Side-chain swaps in a nanobody modelled against a Verrucomicrobiota acylphosphatase

Target acylphosphatase: MKKRLRAIYSGRVQGVGFRATVARLARHFPLEGAIWNRRDGRVELVVEGEQSAIAGLLDAIRDTHLAPWIDSVDVLWEEPTNQLRGFSISWEEDLHSGC

Starting nanobody: QVQLVESGGGLVQAGGSLRLSCAASGRTSGLLAMGWFRQAQGKEREFVATILIRLKIRYYTNSVKGRFTISRDDATNTVYLQMNSLKPEDTAIYYCAAGDSDDLLLADRANAYDYWGQGTQVTVSS

Here is the predicted structure of the unmutated complex.
Amino acid sequence: MKKRLRAIYSGRVQGVGFRATVARLARHFPLEGAIWNRRDGRVELVVEGEQSAIAGLLDAIRDTHLAPWIDSVDVLWEEPTNQLRGFSISWEEDLHSGC
Amino acid sequence: QVQLVESGGGLVQAGGSLRLSCAASGRTSGLLAMGWFRQAQGKEREFVATILIRLKIRYYTNSVKGRFTISRDDATNTVYLQMNSLKPEDTAIYYCAAGDSDDLLLADRANAYDYWGQGTQVTVSS
Repeated sequence: MKKRLRAIYSGRVQGVGFRATVARLARHFPLEGAIWNRRDGRVELVVEGEQSAIAGLLDAIRDTHLAPWIDSVDVLWEEPTNQLRGFSISWEEDLHSGC
Repeated sequence: QVQLVESGGGLVQAGGSLRLSCAASGRTSGLLAMGWFRQAQGKEREFVATILIRLKIRYYTNSVKGRFTISRDDATNTVYLQMNSLKPEDTAIYYCAAGDSDDLLLADRANAYDYWGQGTQVTVSS
């Protein structure tokens, strides 16, 4: 069953190659998603796919050399939109409705 | 054994705030998750929020997103639930829970938690 997870990473996560590292890891999972910097210095990730694949991606991020730079991750499950295609890096905080 | 003691419940008007605390004592070194569930009268116990300690994940149910914040003080093994913008629907007994699993896929299930507090009543008046 397809699920959607939103994760917001806090810590020294901007300007350190974090988004690129996550996007590269995501290619190893059958997931679609997007990752972007927020204006408040955090990084936001949304992914859609099977729950086990999503959990696998989060575990893979914790196994990287970037793990010490992560102070916390806020997560929640959402209803899938089925509108994500591939895995992209974007910018601008997407706090408006519709995303 | 682990003992969990909740505090901070009470009566508050809609739109108000409360902060719940849960202090863990005993053999706490094996705990990997600490969090909150709630049970309204006549309803089943439901997940509110949890911290997966090793993973540093703070996980929330959707109905509290943006209103509740979970945090943990590592030095005191105390978990907090800051509850803002409270609604009458938040009225419930809030239970602290702790367990030795940090599997995100199980983190919202009561059976993933071995230790439970006695609960603290939160009542939100309209």

The nanobody's CDR2 and adjoining framework lie along a target strand, forming backbone hydrogen bonds with target V73, V75 and W77. In CDR3, binder L104 rests on target W77, while binder L105 meets Q51 and A55 on a target helix.

All structures and effects on binding come from computational prediction, and none is measured. Residues are numbered sequentially along each chain, without an antibody numbering scheme. Swaps are always in the binder, and each variant is built from and compared with the incumbent, the best design so far.

Variant 1. The swaps are I to M at position 57 in CDR2 and A to E at position 110 in CDR3. I57 packs against target V75, and A110 has no stable contact. The pair is predicted to boost binding and becomes the incumbent. M57 reaches target V73 as well as V75, while E110 gains no partner. A longer, flexible nonpolar chain plausibly covers these valines better, although its effect is not isolated.

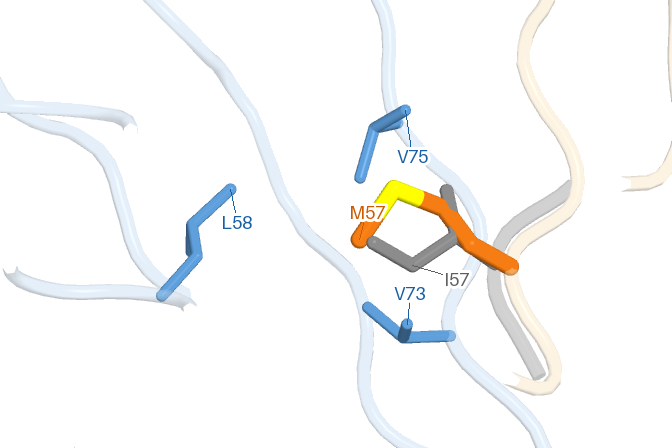
I to M at position 57 beside target L58, V73 and V75, with the old side chain gray, the new one orange and target residues blue. Each close-up shows one of several predicted models, with close polar atoms joined by dashes; only those that persist from model to model count as bonds in the text.

Variant 2. This variant combines M to W at position 57, Y to W at position 59 and L to G at position 105. M57 covers target V73 and V75, Y59 lies over target V75, L76 and W77, and L105 touches target Q51, A55 and W77. Predicted binding diminishes sharply, and the incumbent stays. No reliable pose emerges. The tryptophans may crowd the strand, and glycine removes a packing side chain.

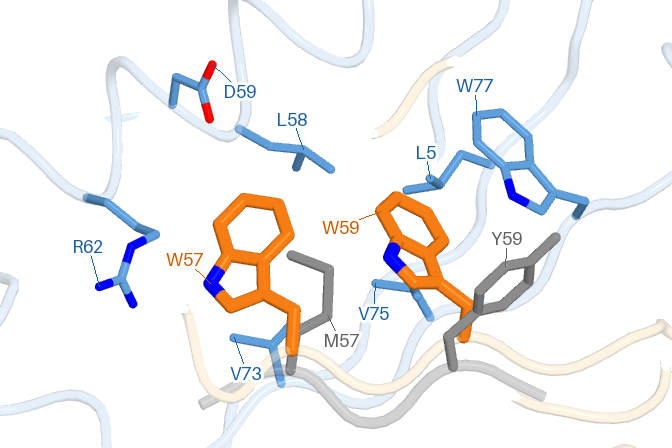
Y to W at position 59 and M to W at position 57, with target residues including V73, V75 and W77.

Variant 3. G to S at position 30, a CDR1 site without steady contacts, accompanies L to E at position 105, where leucine spans target Q51, A55 and W77. The variant is predicted to diminish binding greatly and is dropped. S30 finds no partner, E105 keeps only target Q51, and binder M57 loses target V73. A carboxylate probably suits the nonpolar surface of A55 and W77 poorly.

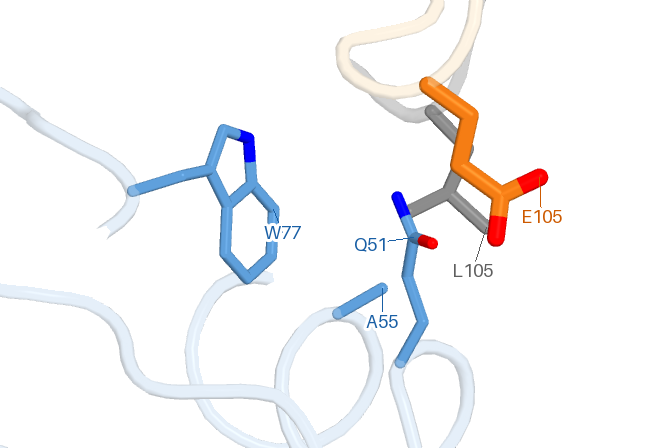
L to E at position 105, with target Q51, A55 and W77.

Variant 4. M to I at position 57 and E to A at position 110 restore the starting residues, alongside D to N at position 114 in CDR3. Of the outgoing residues, only M57 holds the target, at V73 and V75. Binding is predicted to diminish, so the incumbent remains. I57 touches only target V75, and the other new residues make no steady contact. This fits a benefit from methionine's reach, though positions 110 and 114 could also contribute.

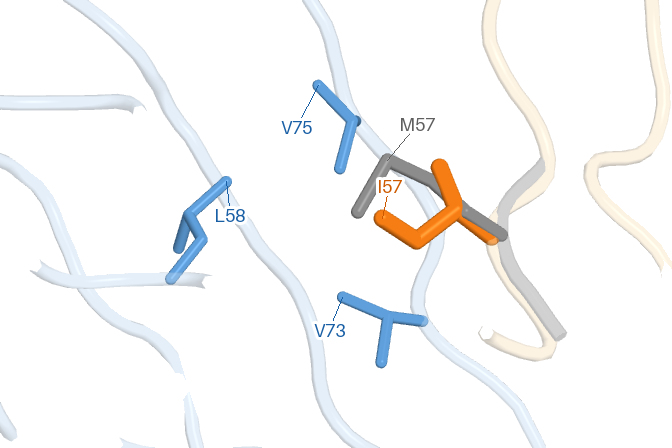
M to I at position 57, with target L58, V73 and V75.

Variant 5. R to V at position 58 in CDR2 is paired with L to M at position 105. R58 forms a salt bridge with target D74 and backbone hydrogen bonds with target V73 and V75; L105 sits against the helix and target W77. A large predicted drop in binding rules the pair out. The complex cannot be modelled confidently. Valine offers D74 no polar partner, which may matter, but the methionine could also be responsible.

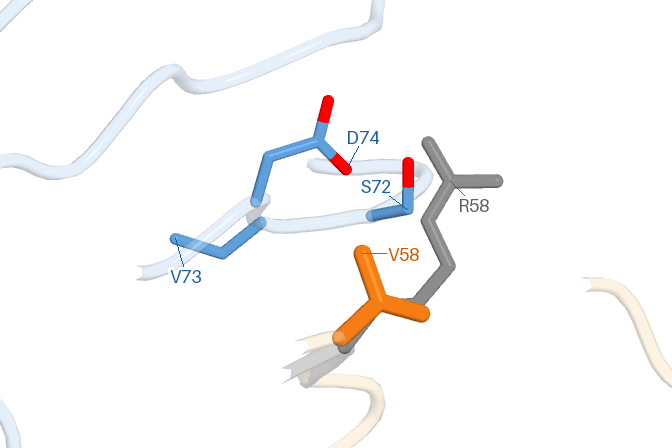
R to V at position 58, with target S72, V73 and D74.

Variant 6. CDR2 receives L to E at position 55 and K to H at position 56. L55 leans on target R62, while K56 packs against target D71 and bonds through its backbone to target V73. The swaps are predicted to diminish binding severely and are discarded. E55 still touches R62 but forms no salt bridge, and H56 shifts to target S72, keeping the backbone bond. Binder Y60 loses its hydrogen bond to target D74, and binder L105 loses target W77, suggesting a wider disturbance of the fit.

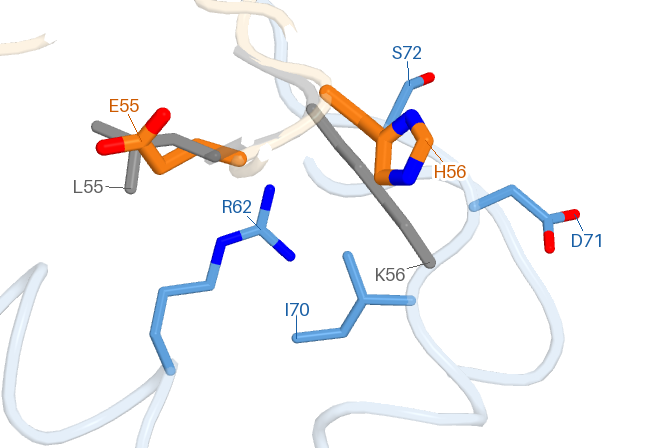
K to H at position 56 and L to E at position 55, with target R62, I70, D71 and S72.

Variant 7. The swaps are Y to N at position 59, L to F at position 104 and D to E at position 108. Y59 covers target V75, L76 and W77, L104 touches only target W77, and D108 has no lasting contact. Together they are predicted to boost binding, and all pass into the new incumbent. F104 extends across target L5, A55, L58 and W77, whereas N59 retains only V75 and E108 grazes W77. The phenyl ring probably fills a hydrophobic patch between helix and sheet, perhaps helped by the smaller residue at 59.

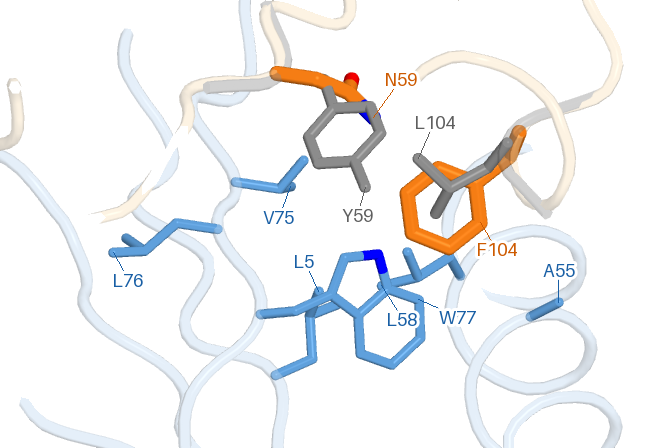
L to F at position 104 and Y to N at position 59, with target L5, A55, L58, V75, L76 and W77.

Variant 8. R to S at position 58 comes with F to N at position 104. In the incumbent, R58 engages target S72 and D74 with its side chain, and F104 occupies the hydrophobic patch. Predicted binding falls steeply, leaving the incumbent in place. No convincing pose is found. Serine may be too short to hold D74, and asparagine is a small, polar substitute for the ring.

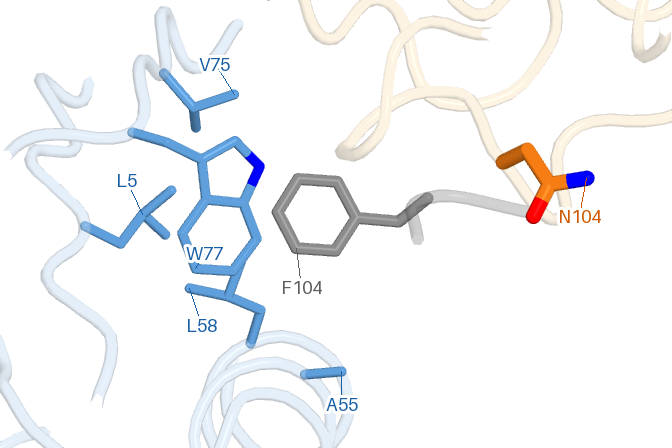
F to N at position 104, laid onto the earlier design's pose, with target L5, A55, L58, V75 and W77.

Variant 9. Next come R to F at position 58, the partner of target D74, and F to G at position 104, which covers target L5, A55, L58 and W77. This combination is also predicted to diminish binding greatly and is set aside. Its placement on the target is uncertain. Phenylalanine cannot hydrogen-bond to the aspartate, and glycine would presumably leave the patch empty.

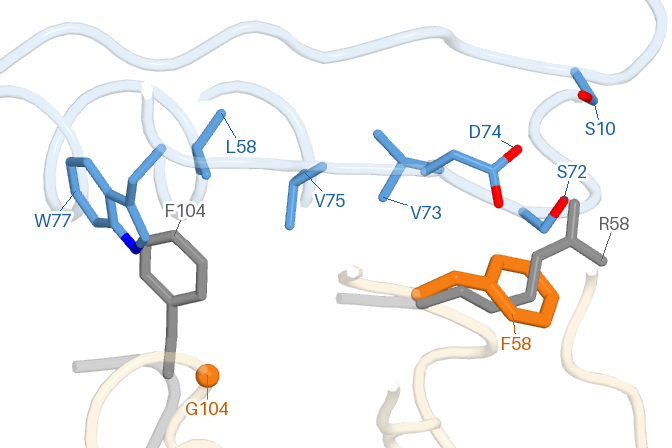
F to G at position 104 and R to F at position 58, laid onto the earlier design's pose, with target residues including L58, D74 and W77.

Variant 10. This variant carries K to R at position 56, N to D at position 59 and L to F at position 105. K56 makes a backbone bond to target V73, N59 touches target V75, and L105 meets target Q51, A55 and W77. The incumbent survives, as predicted binding is much diminished. The old contacts at these positions persist, R56 adds a hydrogen bond to the backbone of target I70, and F105 adds target I54. However, binder M57 and R58 lose packing on target V73 and D74, respectively, and binder K65 loses its salt bridge to target E78. The local gains apparently cost fit along the strand.

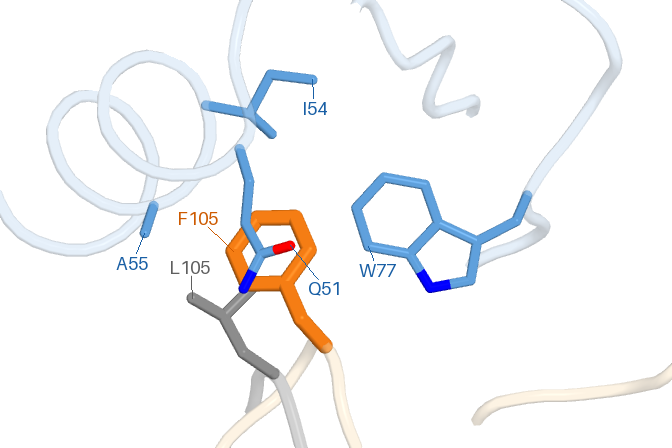
L to F at position 105, with target Q51, I54, A55 and W77.

Variant 11. L to I at position 55 joins L to D at position 105 and E to L at position 108. L55 contacts target R62, L105 spans the helix and target W77, and E108 only brushes W77. The set is predicted to diminish binding heavily and is not kept. I55 retains R62, and W77 gains contacts from binder L108, F47 and N59. D105 makes only a backbone hydrogen bond with target Q51, and packing loosens at target D74 and L76. Extra contact with W77 seems unable to offset these losses.

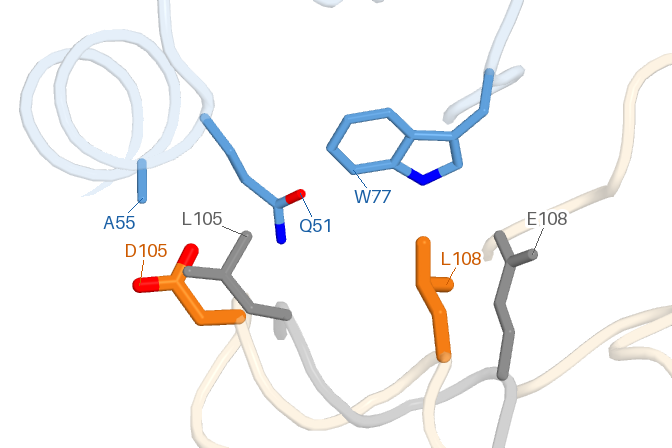
L to D at position 105 and E to L at position 108, with target Q51, A55 and W77.

Variant 12. The swaps are L to K at position 55, against target R62, and L to V at position 105, against target Q51, A55 and W77. A large loss of binding is predicted, and the incumbent stands. K55 puts a positive charge near R62, while V105 reaches only Q51. Repulsion and the shorter side chain are both plausible causes.

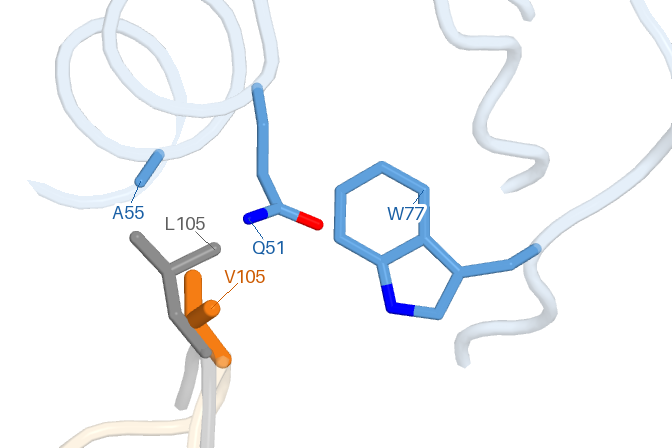
L to V at position 105, with target Q51, A55 and W77.

Variant 13. R to Y at position 58 is tested with L to F at position 105. R58 makes polar contacts with target S72 and D74, and L105 links the helix to target W77. Binding is predicted to diminish greatly, so neither swap is adopted. Y58 keeps the backbone bonds but merely packs against S72 and D74. F105 trades W77 for target S52, and binder N59 and N62 lose their packing on the strand. The missing polar link to D74 and the bulkier ring at 105 may both contribute.

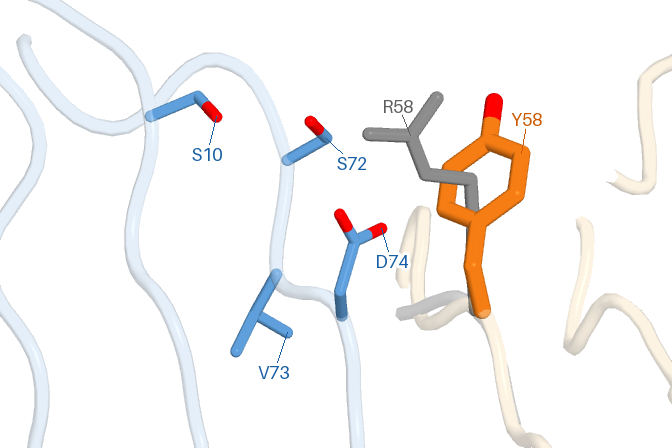
R to Y at position 58, with target S10, S72, V73 and D74.

Variant 14. K to M at position 56, whose backbone pairs with target V73, accompanies L to E at position 105, the contact for target Q51, A55 and W77. The prediction is for sharply diminished binding, and the incumbent is unchanged. No dependable pose results. Glutamate at 105 also features in variant 3, making it the likelier cause, although M56 is not cleared.

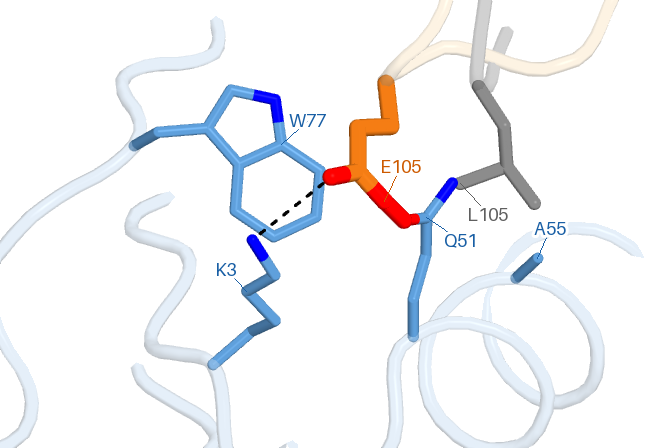
L to E at position 105, with target K3, Q51, A55 and W77.

Variant 15. R to N at position 58 is combined with F to S at position 104. R58 holds the salt bridge to target D74, and F104 fills the hydrophobic patch. The pair is predicted to diminish binding by a wide margin and is dropped. N58 keeps the backbone bonds and hydrogen-bonds to D74. S104 hydrogen-bonds to target W77 but abandons target L5, A55 and L58, and binder L105 also loses A55. The uncovered patch is the more likely problem.

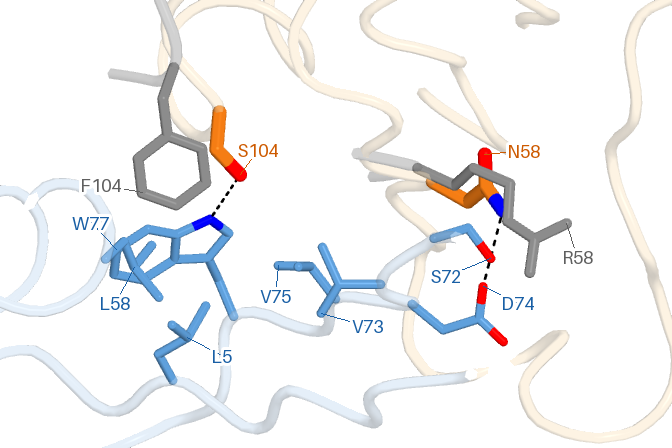
R to N at position 58 and F to S at position 104, with target residues including L5, L58, D74 and W77.

Variant 16. CDR3 receives F to Y at position 104 and L to G at position 105, where the old residues jointly cover target L5, Q51, A55, L58 and W77. Predicted binding diminishes greatly, and the incumbent is retained. Y104 keeps A55 and L58 and forms a backbone hydrogen bond with W77, but loses L5. G105 scarcely reaches Q51, and binder M57 loses target V73. The hydroxyl may suit the patch poorly, though removing the leucine could explain the result by itself.

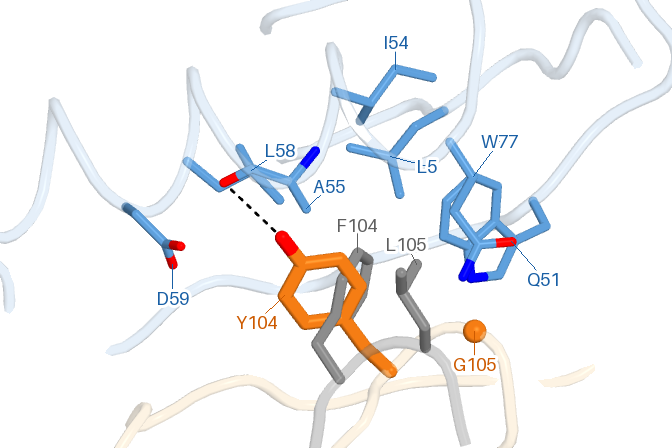
F to Y at position 104 and L to G at position 105, with target residues including L5, Q51, A55, L58 and W77.

Variant 17. The swaps are S to F at position 29 in CDR1 and R to N at position 58. S29 has no stable contact, while R58 hydrogen-bonds to target S72 and forms the salt bridge to target D74. The pair is predicted to boost binding and becomes the incumbent. N58 preserves the backbone bonds and hydrogen-bonds to D74, and F29 makes no steady contact. The contacts do not explain the gain. They do suggest that the salt bridge is dispensable, and that the loss in variant 15 stems mainly from S104.

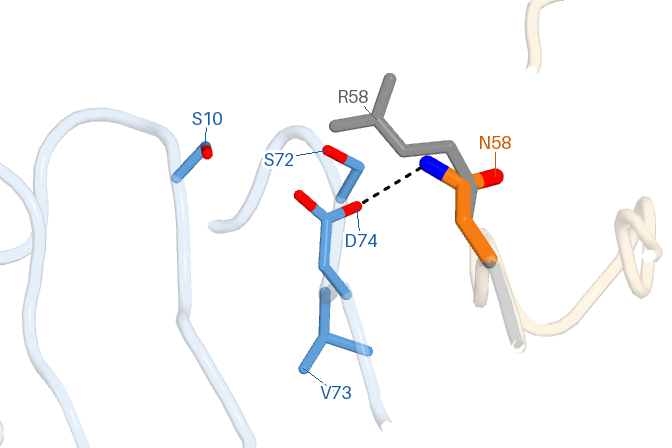
R to N at position 58, with target S10, S72, V73 and D74.

Variant 17 is the best design overall, with a confidently modelled interface and predicted binding far above that of the start. It carries F29, M57, N58, N59, F104, E108 and E110.

Final nanobody: QVQLVESGGGLVQAGGSLRLSCAASGRTFGLLAMGWFRQAQGKEREFVATILIRLKMNNYTNSVKGRFTISRDDATNTVYLQMNSLKPEDTAIYYCAAGDSDDFLLAERENAYDYWGQGTQVTVSS

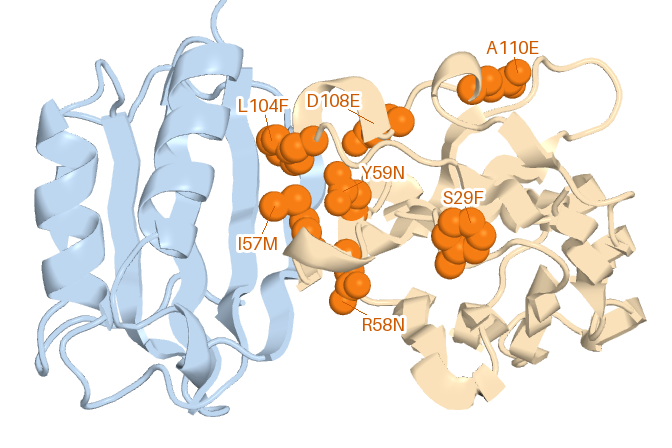
The final complex, with the target pale blue, the binder pale orange and side chains that differ from the start shown as orange spheres.

The predictions favor a binder that pairs with the target strand and covers the hydrophobic patch beside it. Binder positions 56, 58, 60 and 62 supply hydrogen bonds to the backbone of target V73, V75 and W77, and binder K65 pairs with target E78. Position 57 favors a flexible nonpolar chain such as methionine over target V73 and V75. Position 58 favors a hydrogen-bond donor that reaches target D74, and a compact asparagine suffices at 59. In CDR3, the preferred residues are phenylalanine at 104, against target L5, A55, L58 and W77, and leucine at 105, against target Q51, A55 and W77.

The predictions argue against small or polar residues at 104, acidic, shorter or aromatic residues at 105, valine, serine or aromatic rings at 58, and charge at 55. Because every variant combines swaps, these preferences are inferred from patterns, and the contributions of binder F29, E108 and E110 remain unresolved.